Binder swaps against a flagellar brake protein

The target is a flagellar brake protein from an unclassified Selenomonas, possibly just one domain of it.

Target sequence: MTVSTLASVERVQMRRFVRVPIPLPIQVKLPGAHGSMQNTIDATLVDISGGGICFAHTDEVLLHEKIIITIPDLPRYGTLHTEARTERCTKIPVFSGTVFHIGASFEDNLAPRQQDKLIQCIFELQRSYLQKGLRTPIK

Starting minibinder: MSLAERLNERSKSSWERYRETGDRRYYELAYRDAMLAAEVARREGDHDGAQQYEDQAIYAQMTFKRDERARQ

Co-folded model of the target and the binder:
Amino acid sequence: MTVSTLASVERVQMRRFVRVPIPLPIQVKLPGAHGSMQNTIDATLVDISGGGICFAHTDEVLLHEKIIITIPDLPRYGTLHTEARTERCTKIPVFSGTVFHIGASFEDNLAPRQQDKLIQCIFELQRSYLQKGLRTPIK
Amino acid sequence: MSLAERLNERSKSSWERYRETGDRRYYELAYRDAMLAAEVARREGDHDGAQQYEDQAIYAQMTFKRDERARQ
């Protein structure tokens, strides 16, 4: 039996996806608010997990909306293209303005093999960060 | 003053110069220094500080891209 030093394994028995910070350019296709053509925005990935992403943009987005996410070159994965649903939008003040962090869930839109591949990619990225002496937060 | 804080202050100064002049070289310095500040903060375990520095860099980059599109 392996004993974990991380905040007691018994208190964190819920399944949780590991989150890795990775600032990458991404594209997000938003639904047309007026029933018109969908709008594609440029955004920056903040972090990614097997269950979803957080991305940054300079404007708010509507919550609980289906969006289409494209990450063209996720290291060790390739292109991730999938639907997600927005769940959180947090206003982040910075020196010269405001950034919004948008949390979005993949829900059931990733095939199990895609999700497994993504989780493996995230573990490899986390290991790469530790080898560089960087620390990653654990949700 | 920590190294991360010194880099962040230099980043902010460069950003102000970019806003005043429109010279993209100041944007490039601002972005670089904010991202370096974030890297230093991560190495020291200051994850909240690192995210703040990254958010400043993200804001600068999105603003710069918007400015470049407007010039065309």
């Amino acid at each position: 039996m392996t004993v974990s030093t991380l905040a007691s394994v018994e208190r964190v028995q819920m399944r949780r996806f590991v989150r890795v910070p990775i600032p990458l350019p991404i594209q997000v296709k938003l639904p047309g608010a007026h029933g018109s053509m969908q709008n594609t925005i440029d955004a920056t990935l903040v972090d990614i997990s097997g269950g979803g992403i957080c991305f940054a943009h300079t404007d708010e987005v509507l919550l609980h909306e289906k969006i289409i996410i494209t990450i063209p070159d996720l290291p060790r994965y390739g292109t991730l293209h999938t639907e997600a649903r927005t769940e959180r939008c947090t206003k982040i003040p910075v020196f010269s303005g405001t950034v919004f962090h948008i949390g979005a869930s993949f829900e059931d839109n990733l095939a199990p093999r895609q999700q497994d591949k993504l989780i493996q990619c995230i573990f490899e990225l986390q290991r790469s960060y530790l080898q560089k002496g960087l620390r990653t937060p654990i949700k | 003053m920590s190294l991360a804080e010194r880099l962040n202050e230099r980043s902010k100064s460069s950003w102000e110069r970019y806003r005043e002049t429109g010279d993209r070289r100041y944007y490039e310095l601002a972005y670089r220094d904010a991202m370096l500040a974030a890297e230093v903060a991560r190495r020291e375990g200051d994850h909240d500080g690192a995210q703040q520095y990254e958010d400043q860099a993200i804001y600068a980059q999105m603003t710069f891209k918007r400015d470049e599109r407007a010039r065309q």

All structures and binding effects here are computed estimates that would need experiments to confirm them.

1. D55F, in the binder's third helix, was predicted to stabilize the complex and became the incumbent, the best design so far. Asp55 had touched target Ile92 and hydrogen-bonded to target His101. In a shifted pose, Phe55 lay against target Pro23 and Val46, while binder Tyr59 took over the bond to His101. That nonpolar patch probably suited a ring better than a charge.

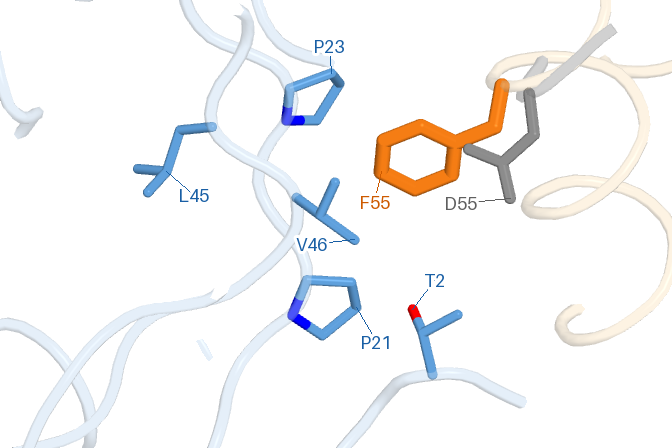
D55F near target Pro23 and Val46, with the old side chain gray, the new one orange and target residues blue. These views use one predicted model apiece and draw its polar contacts as dashes; the text goes by what most predictions agree on, which may be fewer bonds.

2. With E16R, Q52Y, E54L and K65R together, predicted affinity increased, and all four were carried forward. Binder Glu54 had only grazed the target, whereas Leu54 settled against its Pro23, Leu134 and Thr136. In the first helix, Arg16 gained contact with target Phe95. Binder Tyr52 made no steady contact, and Arg65 just brushed target Lys139. Added nonpolar contact may explain the gain, but no swap was isolated.

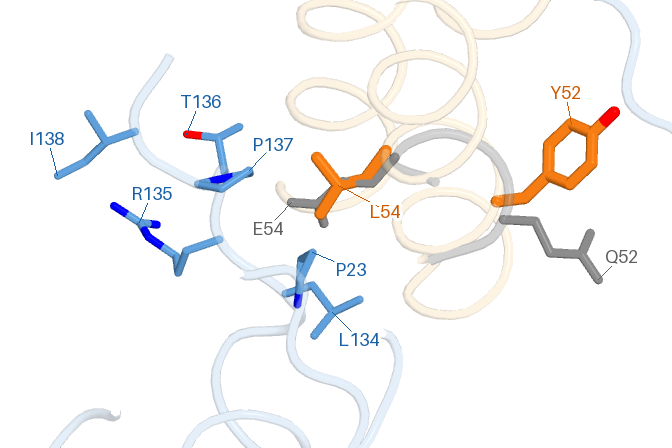
E54L and Q52Y, with target Pro23, Leu134 and Thr136.

3. The combination K12Q, R16K, H47F and Q61E was expected to hurt badly. Binder Gln12 and Phe47 kept their predecessors' contacts with target Phe95 and Gly133, respectively. Lys16, however, lost target Phe95, Glu61 made no steady contact, and binder Leu54 left target Pro23 and Thr136. The blame could not be assigned to one swap.

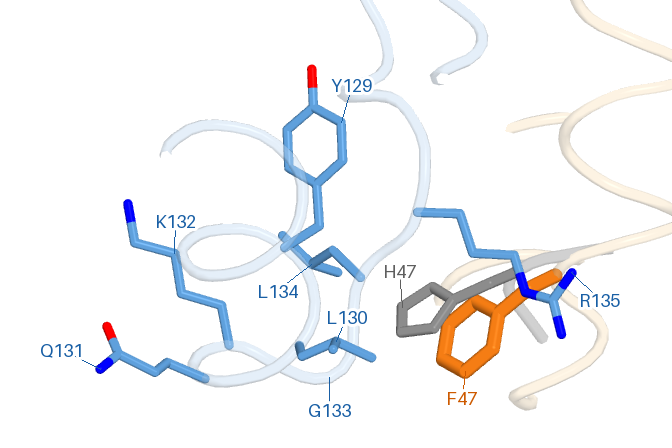
H47F beside target Lys132, Gly133 and Leu134.

4. Pairing R42Y with F55N was computed to be strongly unfavorable. Arg42, in the binder's second helix, had hydrogen-bonded to the backbone of target Lys132; in a different pose, Tyr42 only skimmed target Val18. Binder Asn55 traded target Pro23 and Val46 for Ile92 and His101, much like the original aspartate. Either loss could have mattered.

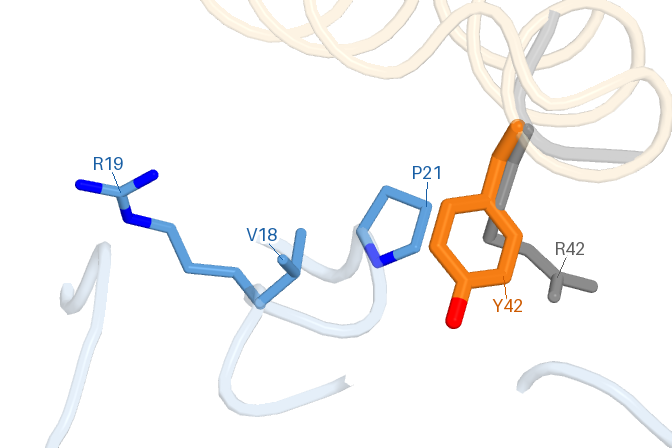
R42Y near target Val18, Arg19 and Pro21.

5. Predicted affinity fell sharply with Q56N. Gln56, in the binder's third helix, had only lightly touched target Val94 and Phe95, yet shortening it left no reliable pose. Those faint contacts did not explain so large an effect.

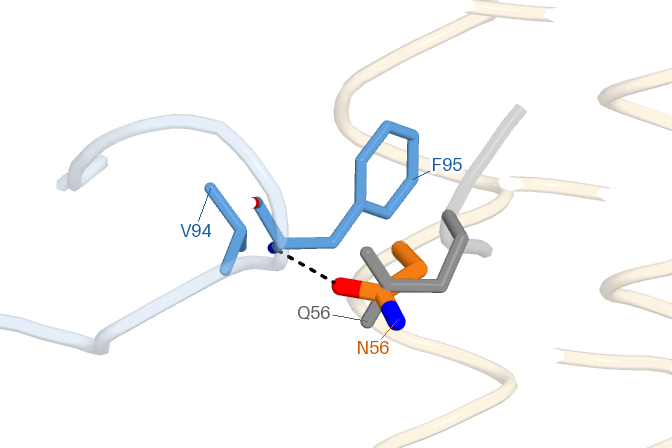
Q56N beside target Val94 and Phe95.

6. M62L was predicted to destabilize the complex. Leu62, further along the same binder helix, kept methionine's contacts with target Ala56, His57 and Thr58 and added Ala43. The pose shifted, though, separating binder Trp15 from target Phe95 and binder Met35 from target Thr136. The cost may have come from that rearrangement.

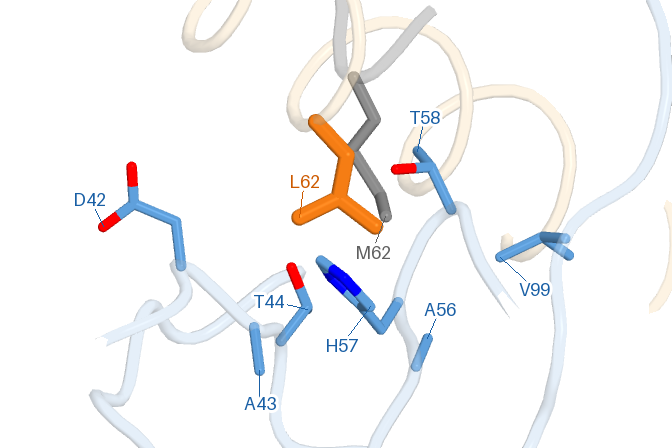
M62L among target Ala43, Ala56, His57 and Thr58.

7. Y59M with M62A was expected to hurt severely. Binder Tyr59 had rested on target Val94 and Val99 and hydrogen-bonded to His101, while binder Met62 covered target Ala56 through Thr58. The variant could not be placed with confidence, plausibly because it gave up a ring, a hydroxyl and nonpolar bulk at once.

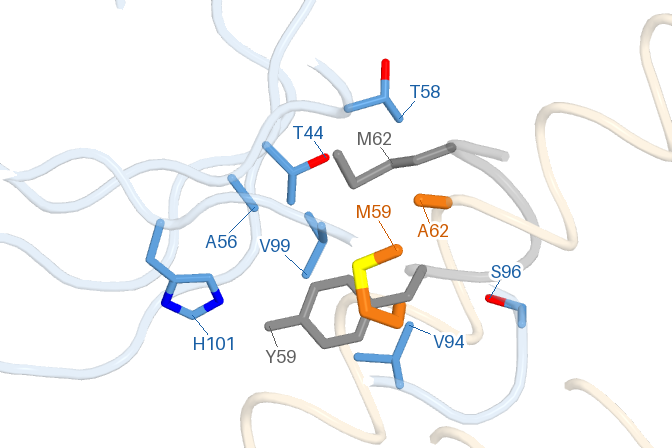
Y59M and M62A, with target Ala56, Thr58, Val94, Val99 and His101.

8. For D48A plus F55L, predicted affinity decreased steeply. Binder Ala48 lost aspartate's marginal contact with target Tyr129. Leu55 touched target His101 instead of Pro23 and Val46, and the pose moved. Leucine may be a poor substitute for the flat ring, although it was not tested alone.

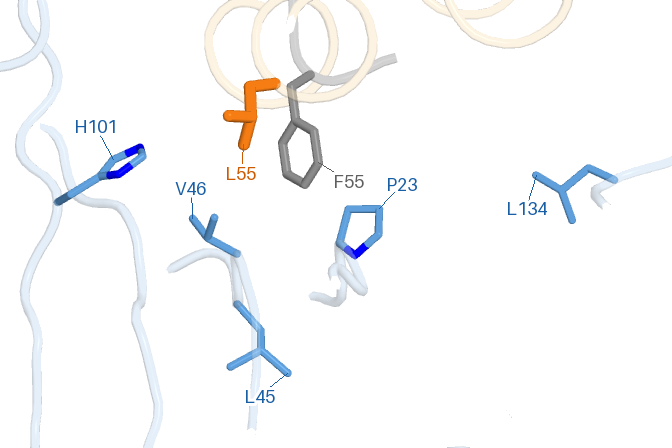
F55L with target Pro23, Val46 and His101.

9. Together, M35F, Y59H, A60G and R65P were computed to be highly unfavorable. No dependable pose remained to show what became of the contacts from binder Met35 to target Thr136, Tyr59 to target Val94 and Val99, or Ala60 to target Ser96. Glycine and proline both tend to weaken helices, so the binder's third helix may itself have suffered.

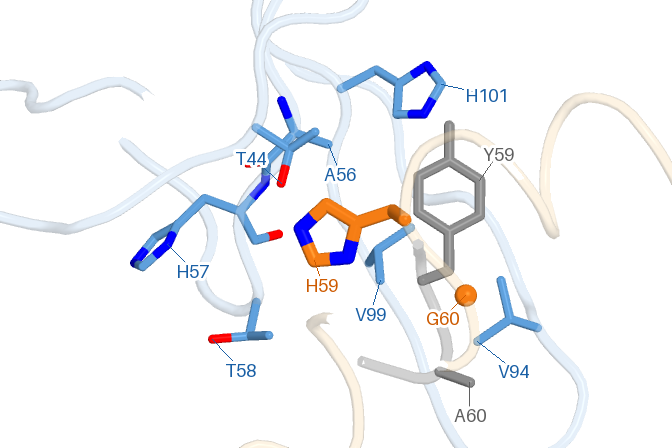
Y59H and A60G near target Val94, Val99 and His101.

10. The variant carrying H47D and A60F was predicted to destabilize the complex greatly. Binder His47 had leaned on target Gly133, and the backbone of binder Ala60 had hydrogen-bonded to target Ser96. Without a trustworthy pose, the effects of the new charge and the new bulk could not be separated.

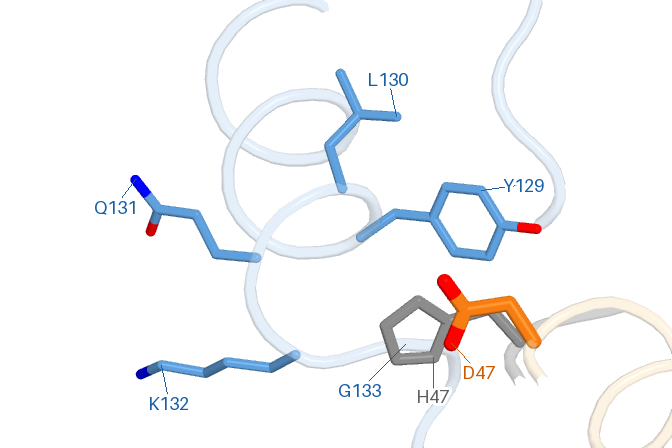
H47D laid onto the earlier pose, near target Lys132 and Gly133.

11. D23E, in a binder loop, brought a large decrease in predicted affinity. Neither residue touched the target steadily. Elsewhere, binder Met35 and Leu54 lost target Thr136, and binder Arg42 lost its bond to target Lys132. Any effect was presumably indirect.

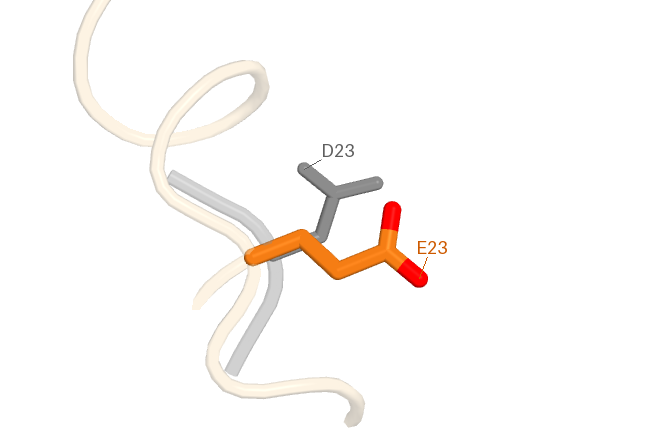
D23E, with no target residue close enough to draw.

12. F55Y was computed to be unfavorable. Binder Tyr55 kept target Val46, left Pro23, reached Ile92 and Val99, and hydrogen-bonded to His101. The hydroxyl may have steered the binder into this different pose, where a new hydrogen bond was not enough to improve the prediction.

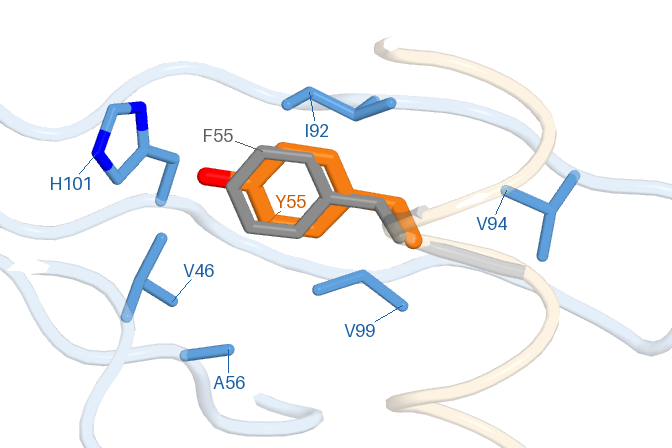
F55Y among target Val46, Ile92, Val99 and His101.

13. R42M was expected to hurt. Binder Arg42 had contacted target Lys132, Gly133 and Arg135, despite sharing the last one's positive charge. Met42 only grazed target Leu134, and the pose shifted. Methionine cannot donate arginine's hydrogen bond to the Lys132 backbone, which may have outweighed any relief from repulsion.

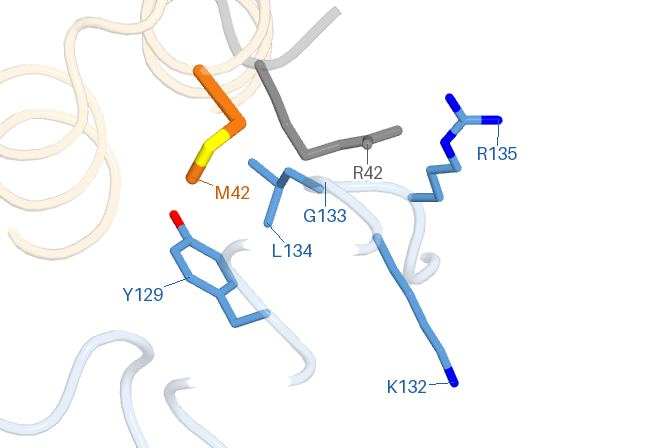
R42M near target Lys132, Gly133, Leu134 and Arg135.

14. Predicted affinity dropped substantially with R66L, late in the binder's third helix. Leucine touched target Thr58 just as arginine had, so the local contacts offered little explanation. Farther away, binder Met35 lost target Thr136 and binder His47 lost target Gly133.

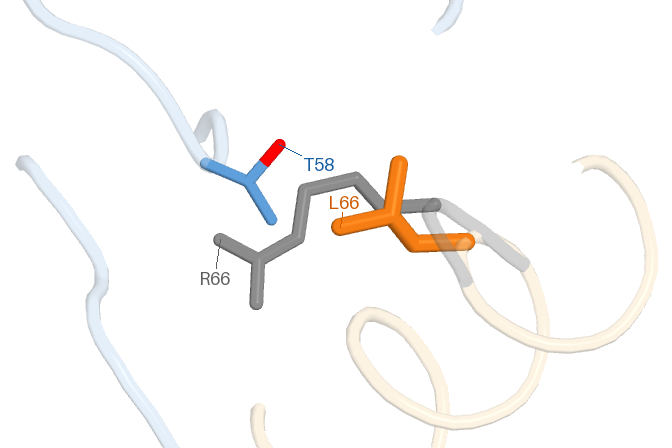
R66L beside target Thr58.

15. R16K and Q51D were jointly predicted to destabilize the complex. Binder Gln51 had touched target Pro21 and Leu134 and hydrogen-bonded to Tyr129; Asp51 exchanged all that for a salt bridge to target Arg19 in a shifted pose. Binder Lys16 again missed target Phe95. The new charge pair apparently did not repay the losses.

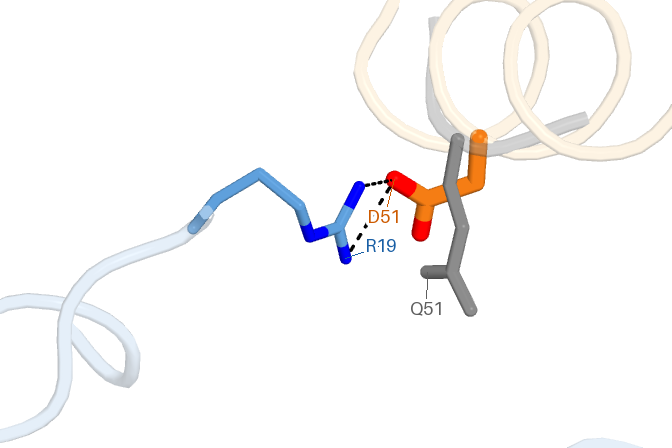
Q51D beside target Arg19.

16. Combining Q56D with Y59F was computed to be very unfavorable, and no convincing pose emerged. Binder Phe59 lacked the hydroxyl that had bonded to target His101, while Asp56 put a charge where glutamine had brushed nonpolar target Val94 and Phe95. Either could have been responsible.

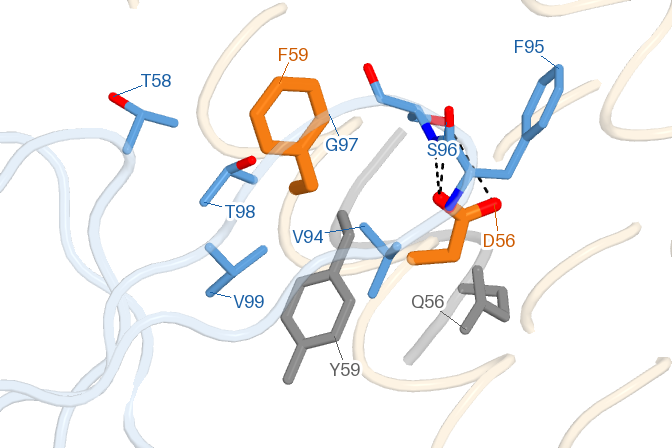
Y59F and Q56D by the target loop from Val94 to Val99.

17. N8F with M62L was expected to help, and this variant became the incumbent. Binder Leu62 touched target Ala43 and Ala56, where methionine had covered Ala56 through Thr58, and binder Arg69 gained a salt bridge to target Asp42. Since M62L alone had been unfavorable on the same background, N8F evidently made the difference. The contacts did not show how, as neither Asn8 nor Phe8, in the binder's first helix, steadily touched the target.

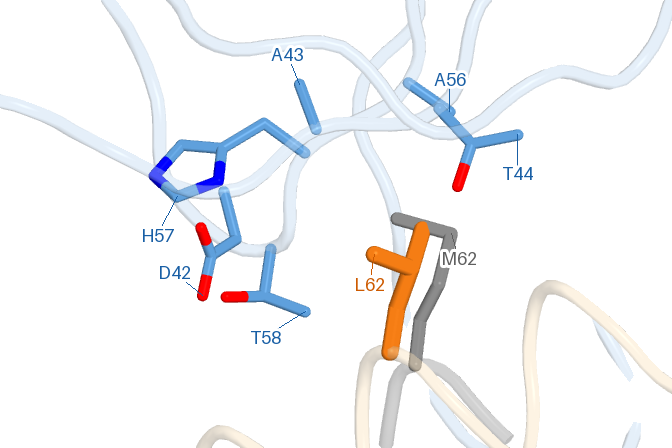
M62L with target Asp42, Ala43 and Ala56.

18. Predicted affinity increased with Q56N and A60F, and both were kept. In a shifted pose, binder Asn56 sat against target Val94 and hydrogen-bonded to the Phe95 backbone, which glutamine had not done. Binder Phe60 met the target's Phe95, replacing alanine's backbone bond to Ser96, and binder Tyr52 reached target Pro93 and Val94. Both swaps had appeared in unfavorable variants, so their value probably depended on each other or on the new background.

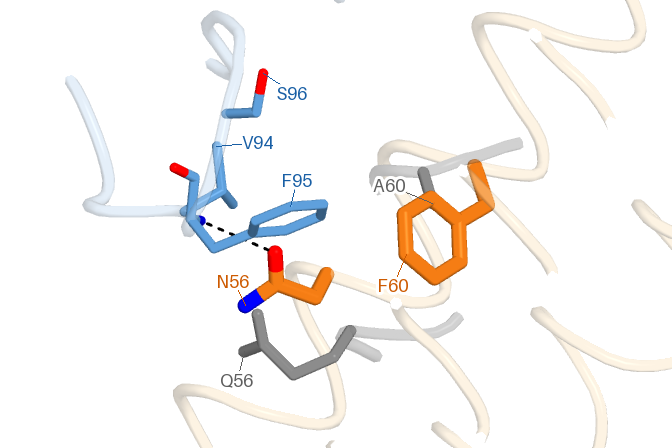
Q56N and A60F against target Val94, Phe95 and Ser96.

19. L54D plus R65L was predicted to destabilize the complex markedly. By now, binder Arg65 formed a salt bridge with target Asp42 and hydrogen bonds to the backbones of Ile26 and Ala43. Leu65 retained only contact with target Pro25, and binder Asp54 lost leucine's contact with target Arg19. Losing the arginine's polar network was a likely cause, though it was not isolated.

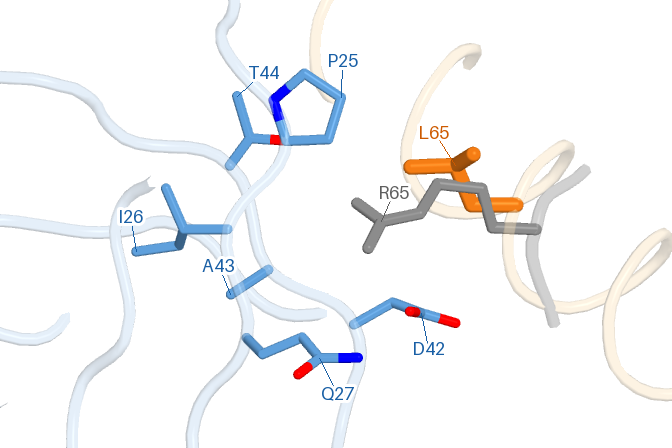
R65L near target Pro25, Ile26, Asp42 and Ala43.

The best design overall was variant 18, carrying N8F, E16R, Q52Y, E54L, D55F, Q56N, A60F, M62L and K65R. Its modelled interface was confident, and its predicted affinity was far above that of the starting design.

Final sequence: MSLAERLFERSKSSWRRYRETGDRRYYELAYRDAMLAAEVARREGDHDGAQYYLFNAIYFQLTFRRDERARQ

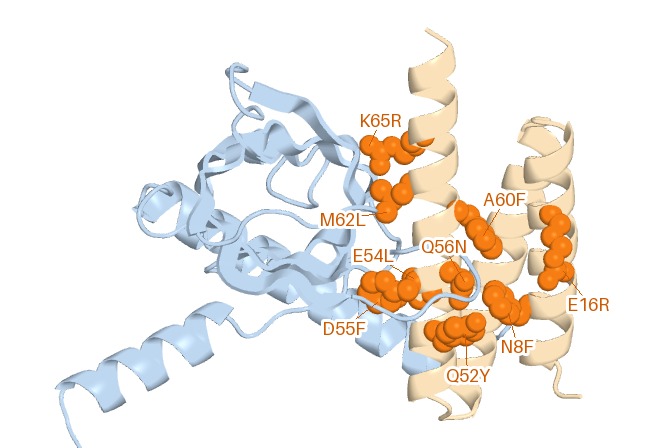
The final complex, with the target pale blue, the binder pale orange and changed side chains as orange spheres.

The predictions favor a binder whose third helix lays nonpolar side chains across the target's strands and the loop around its Phe95. Phenylalanine suited binder position 55, finally against target Val46, Ile92 and His101, better than aspartate or tyrosine did. Binder Tyr52, Tyr59 and Phe60 supplied rings for the loop, supported by Trp15 and by Asn56's hydrogen bond to the target backbone. Binder Ile58 and Leu62 covered the surface around target Thr44 and Ala56.

At the polar edge, the models favor arginines: binder Arg65 and Arg69 paired with target Asp42, and Arg66 bonded to target Thr58. They argue against stripping the charge from binder positions 42 or 66, and every variant that replaced binder Tyr59 fared much worse, though always alongside other swaps. Asn56, Phe60 and Leu62 were favored only in particular combinations, so they should not be assumed to help individually.